# Mutating a minibinder against a schistosome SCP domain

The starting design, a 73-residue minibinder, lay against an SCP domain-containing protein from Schistosomatidae.

Target sequence: MGLSANTLNKEAIRAHNDLRALHGCPKIQYDSKLASDAQKWAENLAKKGYLQHSQADGYGENLAFQMSTAGASLKGHEATRNWYDEIKKHDFSGQNQPGTGHFTQVIWKSTKRAGFGAAKSSDGMKIYVVGRYKPAGNVIGRYAENVPRPKKAAPPVDEYNKKYTSESRCSIL

Starting binder: MDDDLELLIQDVLSPEARDSPGLRVELRSPDSVDLVFEDGTVRTLSLDPDNPEPSATFRDSAGNEIFAVLRRR

The binder's first strand paired with the target strand running from E61 to M67, while its second strand met target Y50 and L51. All complexes were modelled, so every binding outcome is a prediction rather than a measurement. Each mutant was made from the running best and compared with it.

## L7K, D11N and L13S

Binder L7, D11 and L13 paired with target M67, L63 and E61 respectively, and the latter two also held target H53. Under the triple mutation, predicted interaction was strongly disfavoured. K7 barely reached the target, and all three backbone pairings disappeared. Replacing leucines with polar residues may have loosened the strand, although no mutation could be blamed individually.

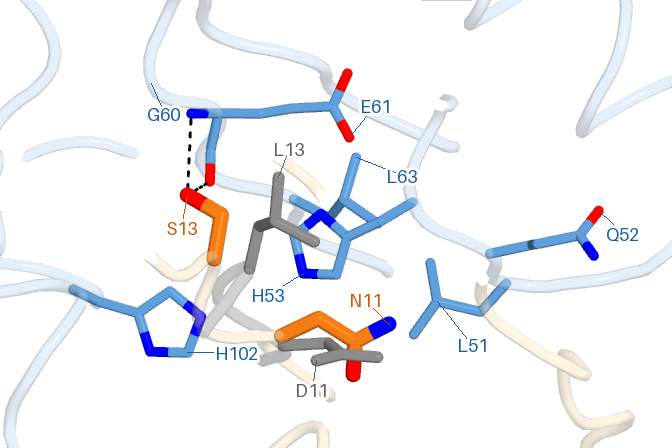
D11N and L13S near target H53, E61, L63 and H102, with old side chains gray, new ones orange and target residues blue. Here and below, any dashes link polar atoms that lie close in one sampled model; a bond that most other predictions lack is treated as absent in the text.

## I9M and E16D

Binder I9 rested on target L51 and F65, while E16 grazed target I140. Predicted binding after these mutations was essentially unchanged. M9 kept both contacts and D16 remained peripheral, suggesting that another sizeable hydrophobic residue could serve at position 9.

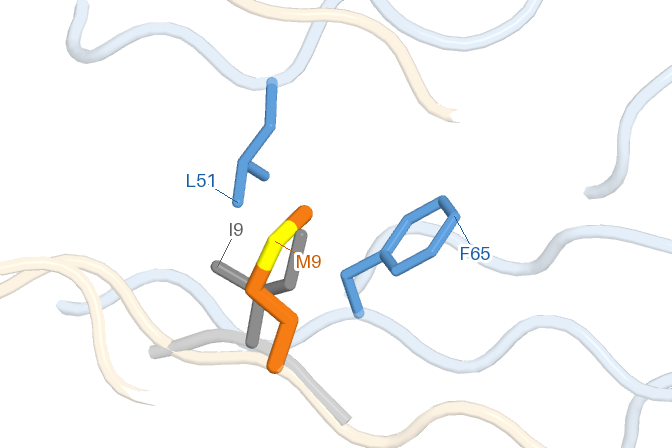
I9M beside target L51 and F65.

## L7I

Binder L7 met target M67 through both backbone and side chain. Judged against the running best, L7I conferred no clear change in computed binding. Isoleucine, equally large and nonpolar, reproduced both interactions.

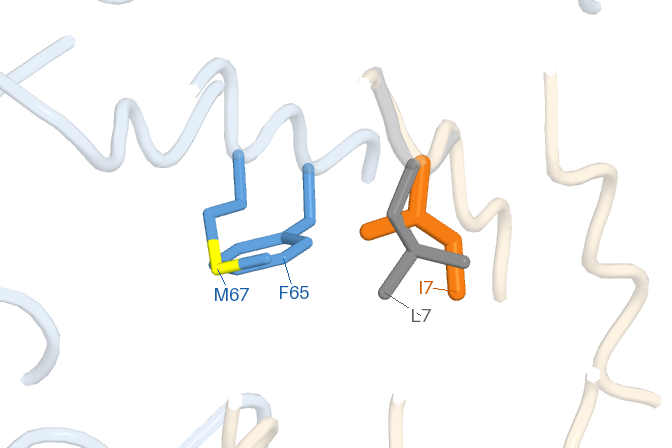
L7I beside target F65 and M67.

## I9G

Binder I9 lay against target L51 and F65. Removing its side chain with I9G weakened modelled binding. Glycine still paired with the F65 backbone but left the hydrophobic patch uncovered, and its flexibility probably suited the strand poorly.

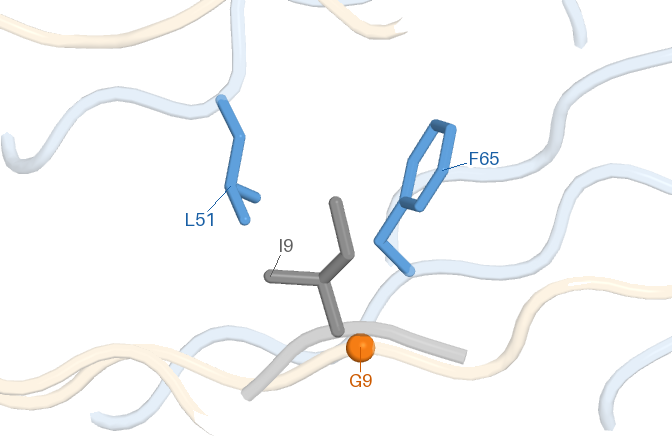
I9G beside target L51 and F65.

## D4I

Binder D4 hydrogen-bonded to target S68 and the backbone of T69 and A70. With D4I in place, predicted binding stayed about level. Isoleucine merely leaned on A70, so these peripheral hydrogen bonds appeared dispensable.

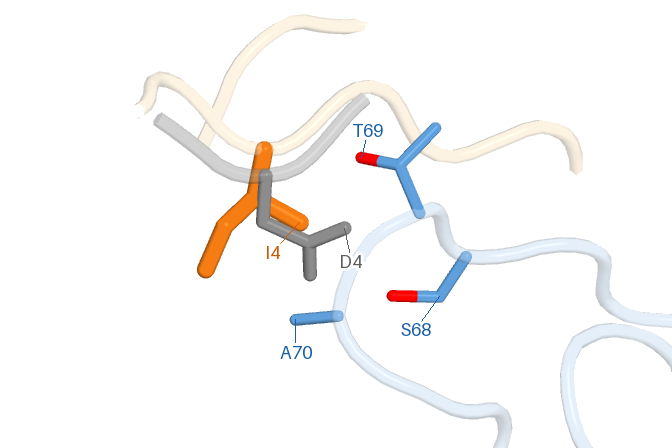
D4I beside target S68, T69 and A70.

## D11N and P21T

Binder D11 hydrogen-bonded to target H53, H102 and L63, while P21 brushed target Q52. The double mutant showed much the same predicted binding. N11 preserved those bonds and T21 stayed marginal. Position 11 apparently needed no charge, which pointed towards the leucine replacements in the earlier triple mutant.

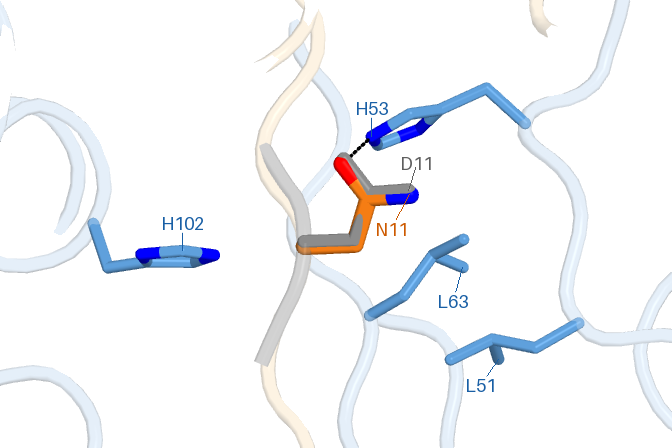
D11N among target L51, H53, L63 and H102.

## L7Y

Binder L7 sat against target M67. Under L7Y, predicted interaction was disfavoured. Tyrosine retained the M67 contacts, but binder L27 lost touch with target T69. The bulky ring may have disturbed neighbouring packing.

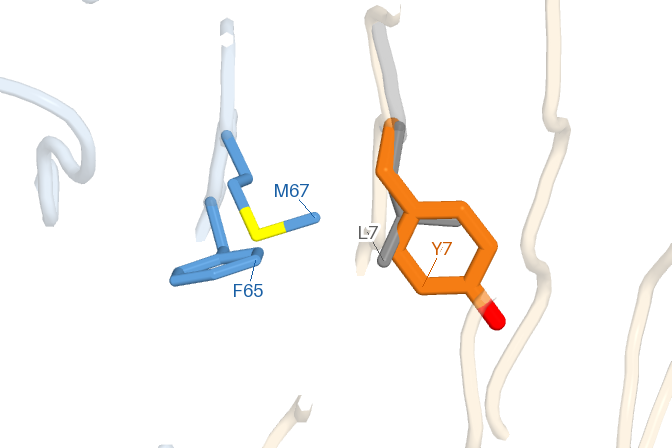
L7Y beside target F65 and M67.

## L5Q

Binder L5 touched target M67 and formed backbone hydrogen bonds with T69. Computed binding after L5Q was reduced. Glutamine kept the T69 pairing but lost the M67 contact, plausibly because a polar amide was a poorer partner for methionine.

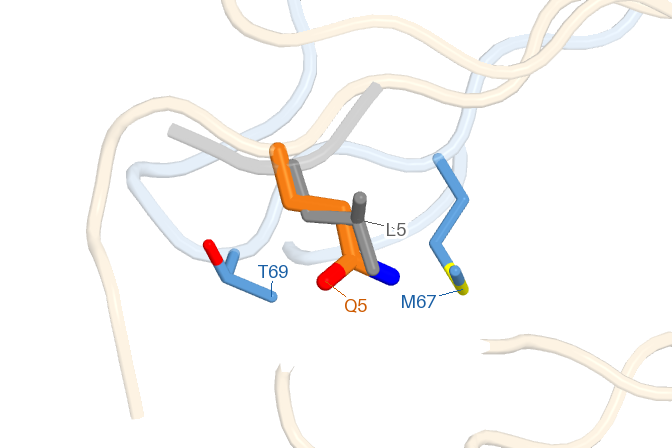
L5Q beside target M67 and T69.

## L27E and L47R

Binder L27 leaned on target T69, whereas L47 had no stable target contact. Relative to the running best, the pair conferred improved predicted binding, and both were carried forward. Neither new residue steadily touched the target. Elsewhere, binder T57 gained a hydrogen bond to target K89 and binder N64 reached target H53, but other bonds vanished, leaving the cause unclear.

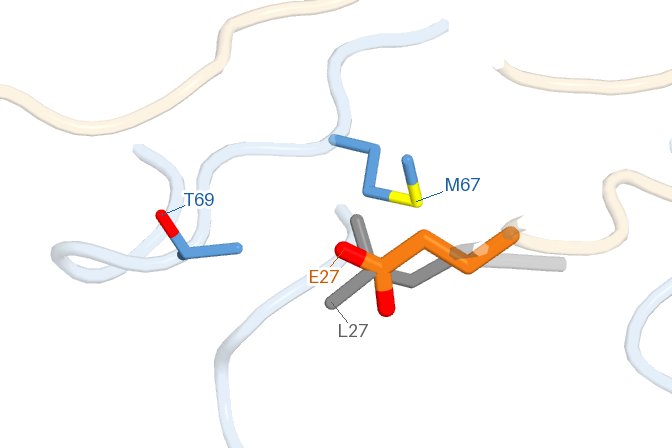
L27E near target M67 and T69.

## L7I on the L27E/L47R background

Binder L7 still contacted target M67. Here, the conservative mutation L7I weakened predicted binding. Isoleucine kept the same contacts, and binder D11 even regained a backbone bond to target H53, so the contacts did not explain the decline.

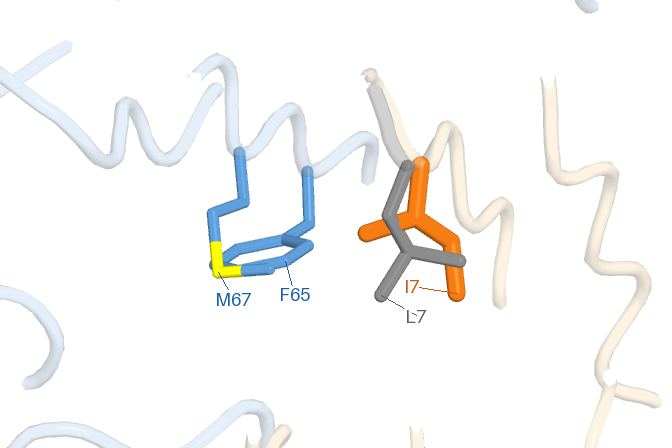
L7I beside target F65 and M67.

## L7I, T57A and S61A

Binder L7 contacted target M67, T57 hydrogen-bonded to target K89, and binder S61 had no lasting target contact. With all three mutations in place, predicted binding rose, and this became the running best. I7 held M67, while neither alanine steadily engaged the target. Since L7I alone had done worse, the gain presumably involved one or both alanines, perhaps acting through the binder's fold.

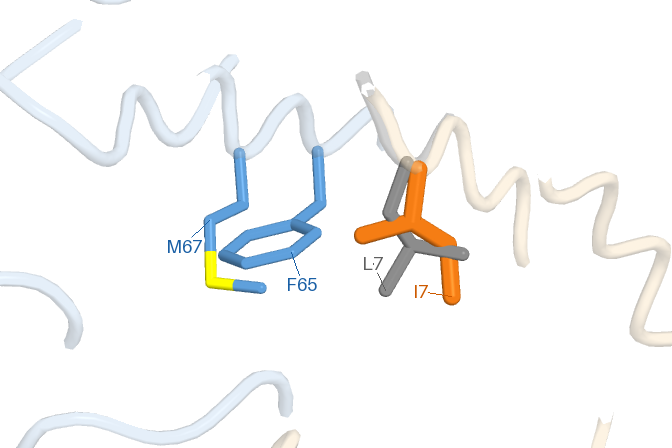
L7I, from the triple mutant, beside target F65 and M67.

## R59E

Binder R59 only skimmed target P98. The R59E mutant showed improved computed binding and was carried forward. E59 made no steady contact, but binder E65 settled against target P98, and binder R73 gained hydrogen bonds to target S68 and G71. The benefit seemed indirect, possibly arising from altered charge or a shift in seating.

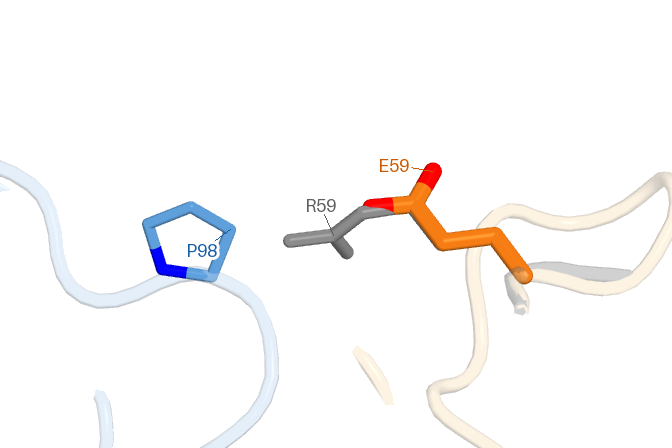
R59E near target P98.

## E6K

Binder E6 hydrogen-bonded to target Q66. Under E6K, predicted interaction was disfavoured. Lysine lay against target Q66 and S68 without that bond, and binder R73 lost its bonds to the target. A carboxylate, which accepts hydrogen bonds, apparently suited this site better than a positively charged donor.

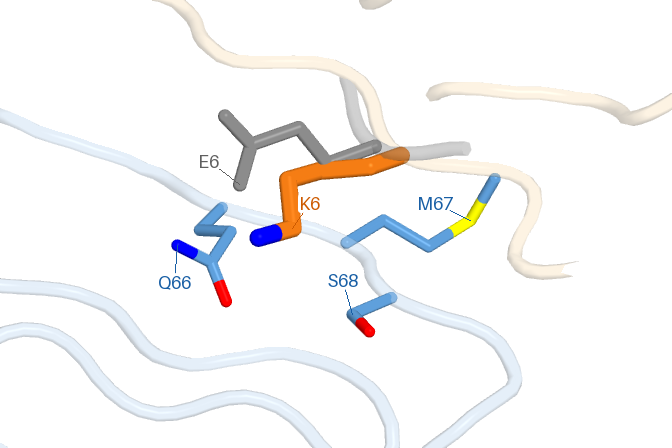
E6K beside target Q66, M67 and S68.

## E27Y and E65H

Binder E27 now touched target M67. Binder E65 hydrogen-bonded to the backbone of target G99, T100 and G101, despite the like charge of nearby target E86. Predicted binding after both mutations was greatly reduced. Y27 contacted target T69 instead, and H65 kept only the G99 bond. Histidine probably could not replace a carboxylate cradled by backbone amides, although Y27 may have shared responsibility.

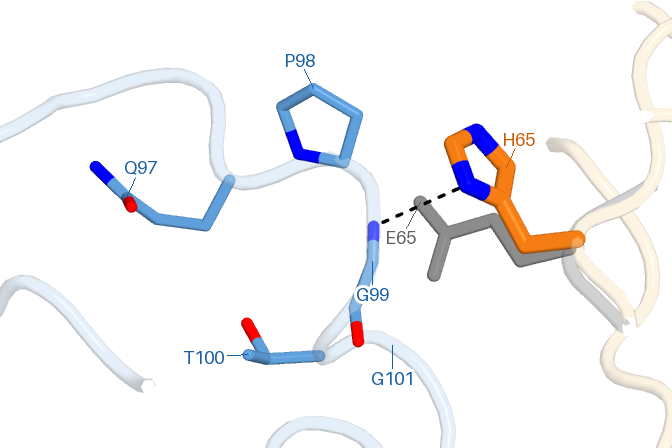
E65H beside the target loop from Q97 to G101.

## E6H

Binder E6 supplied a hydrogen bond to target Q66. Against the running best, E6H conferred sharply diminished predicted binding. Histidine still bonded to Q66, but binder L8 lost its contact there, and binder R73 lost its bond to target S68. Together with E6K, this suggested that glutamate's charge or shape mattered beyond the hydrogen bond.

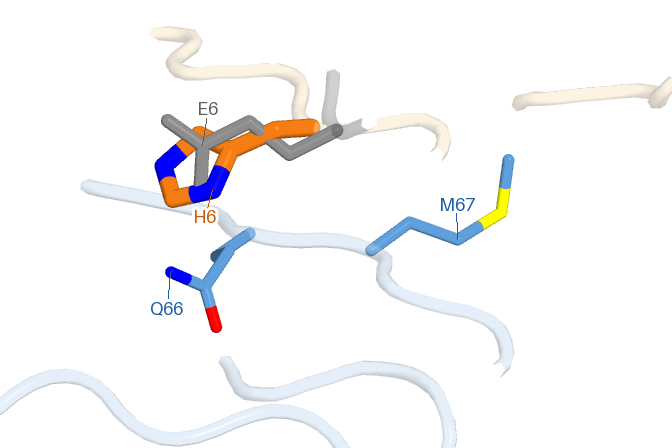
E6H beside target Q66 and M67.

## L5R

By now, binder L5 only grazed target M67 and S68. The charged replacement L5R weakened modelled binding. Arginine was similarly marginal, so contacts offered little explanation. As with L5Q, a polar residue may have supported the start of the strand less well.

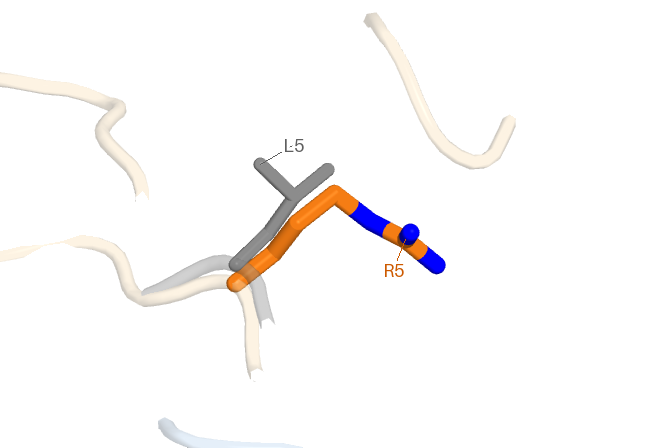
L5R, with no target residue close enough to be drawn.

## D11Y

Binder D11 sat among target H53, L63 and H102, hydrogen-bonding to each. With D11Y in place, predicted binding fell steeply. The mutant could not be placed reliably on the target. Since asparagine had been tolerated, tyrosine's bulk was a likelier cause than the lost charge.

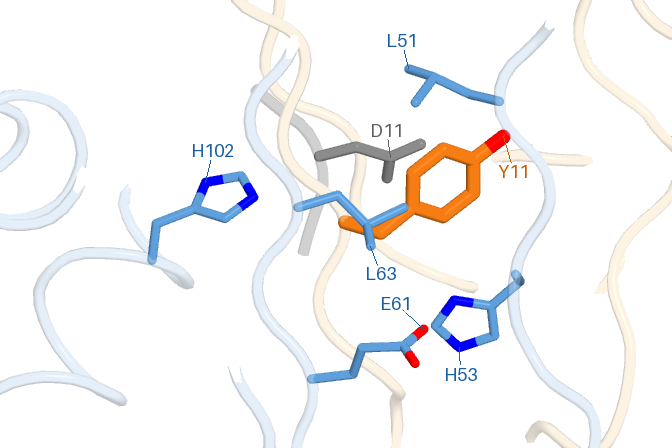
D11Y among target L51, H53, E61, L63 and H102.

## The final design and what the target wants

The best design carried L7I, L27E, L47R, T57A, R59E and S61A. It was predicted to bind far better than the start, with a confidently modelled interface.

Final binder: MDDDLEILIQDVLSPEARDSPGLRVEERSPDSVDLVFEDGTVRTLSRDPDNPEPSAAFEDAAGNEIFAVLRRR

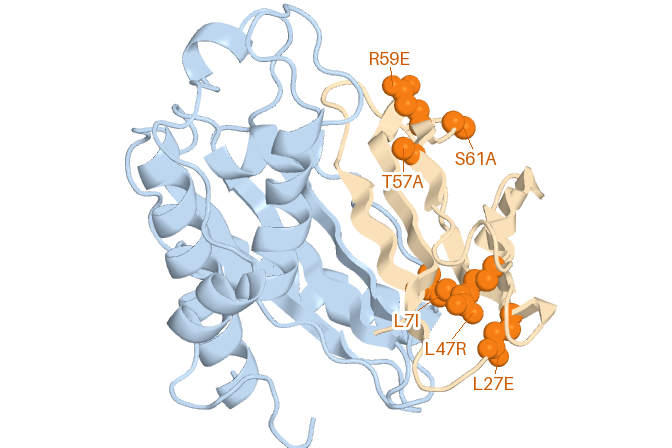
The final complex, with the target pale blue, the binder pale orange and the mutated side chains as orange spheres.

The predictions favoured a binder whose residues 7, 9, 11 and 13 paired through their backbones with target M67, F65, L63 and E61. Position 7 suited leucine or, depending on background, isoleucine. Position 9 suited isoleucine or methionine over target L51 and F65, and position 11 a compact polar residue, aspartate or asparagine, beside target H53. Leucine was preferred at position 5 and glutamate at position 6. L13 and E65 also seemed worth keeping, though neither was mutated alone.

The predictions argued against tyrosine at 7 or 11, glycine at 9, lysine or histidine at 6, and glutamine or arginine at 5. Every improvement involved positions with little or no steady target contact afterwards, so the favoured approach was to preserve the central strand's chemistry while varying its surroundings.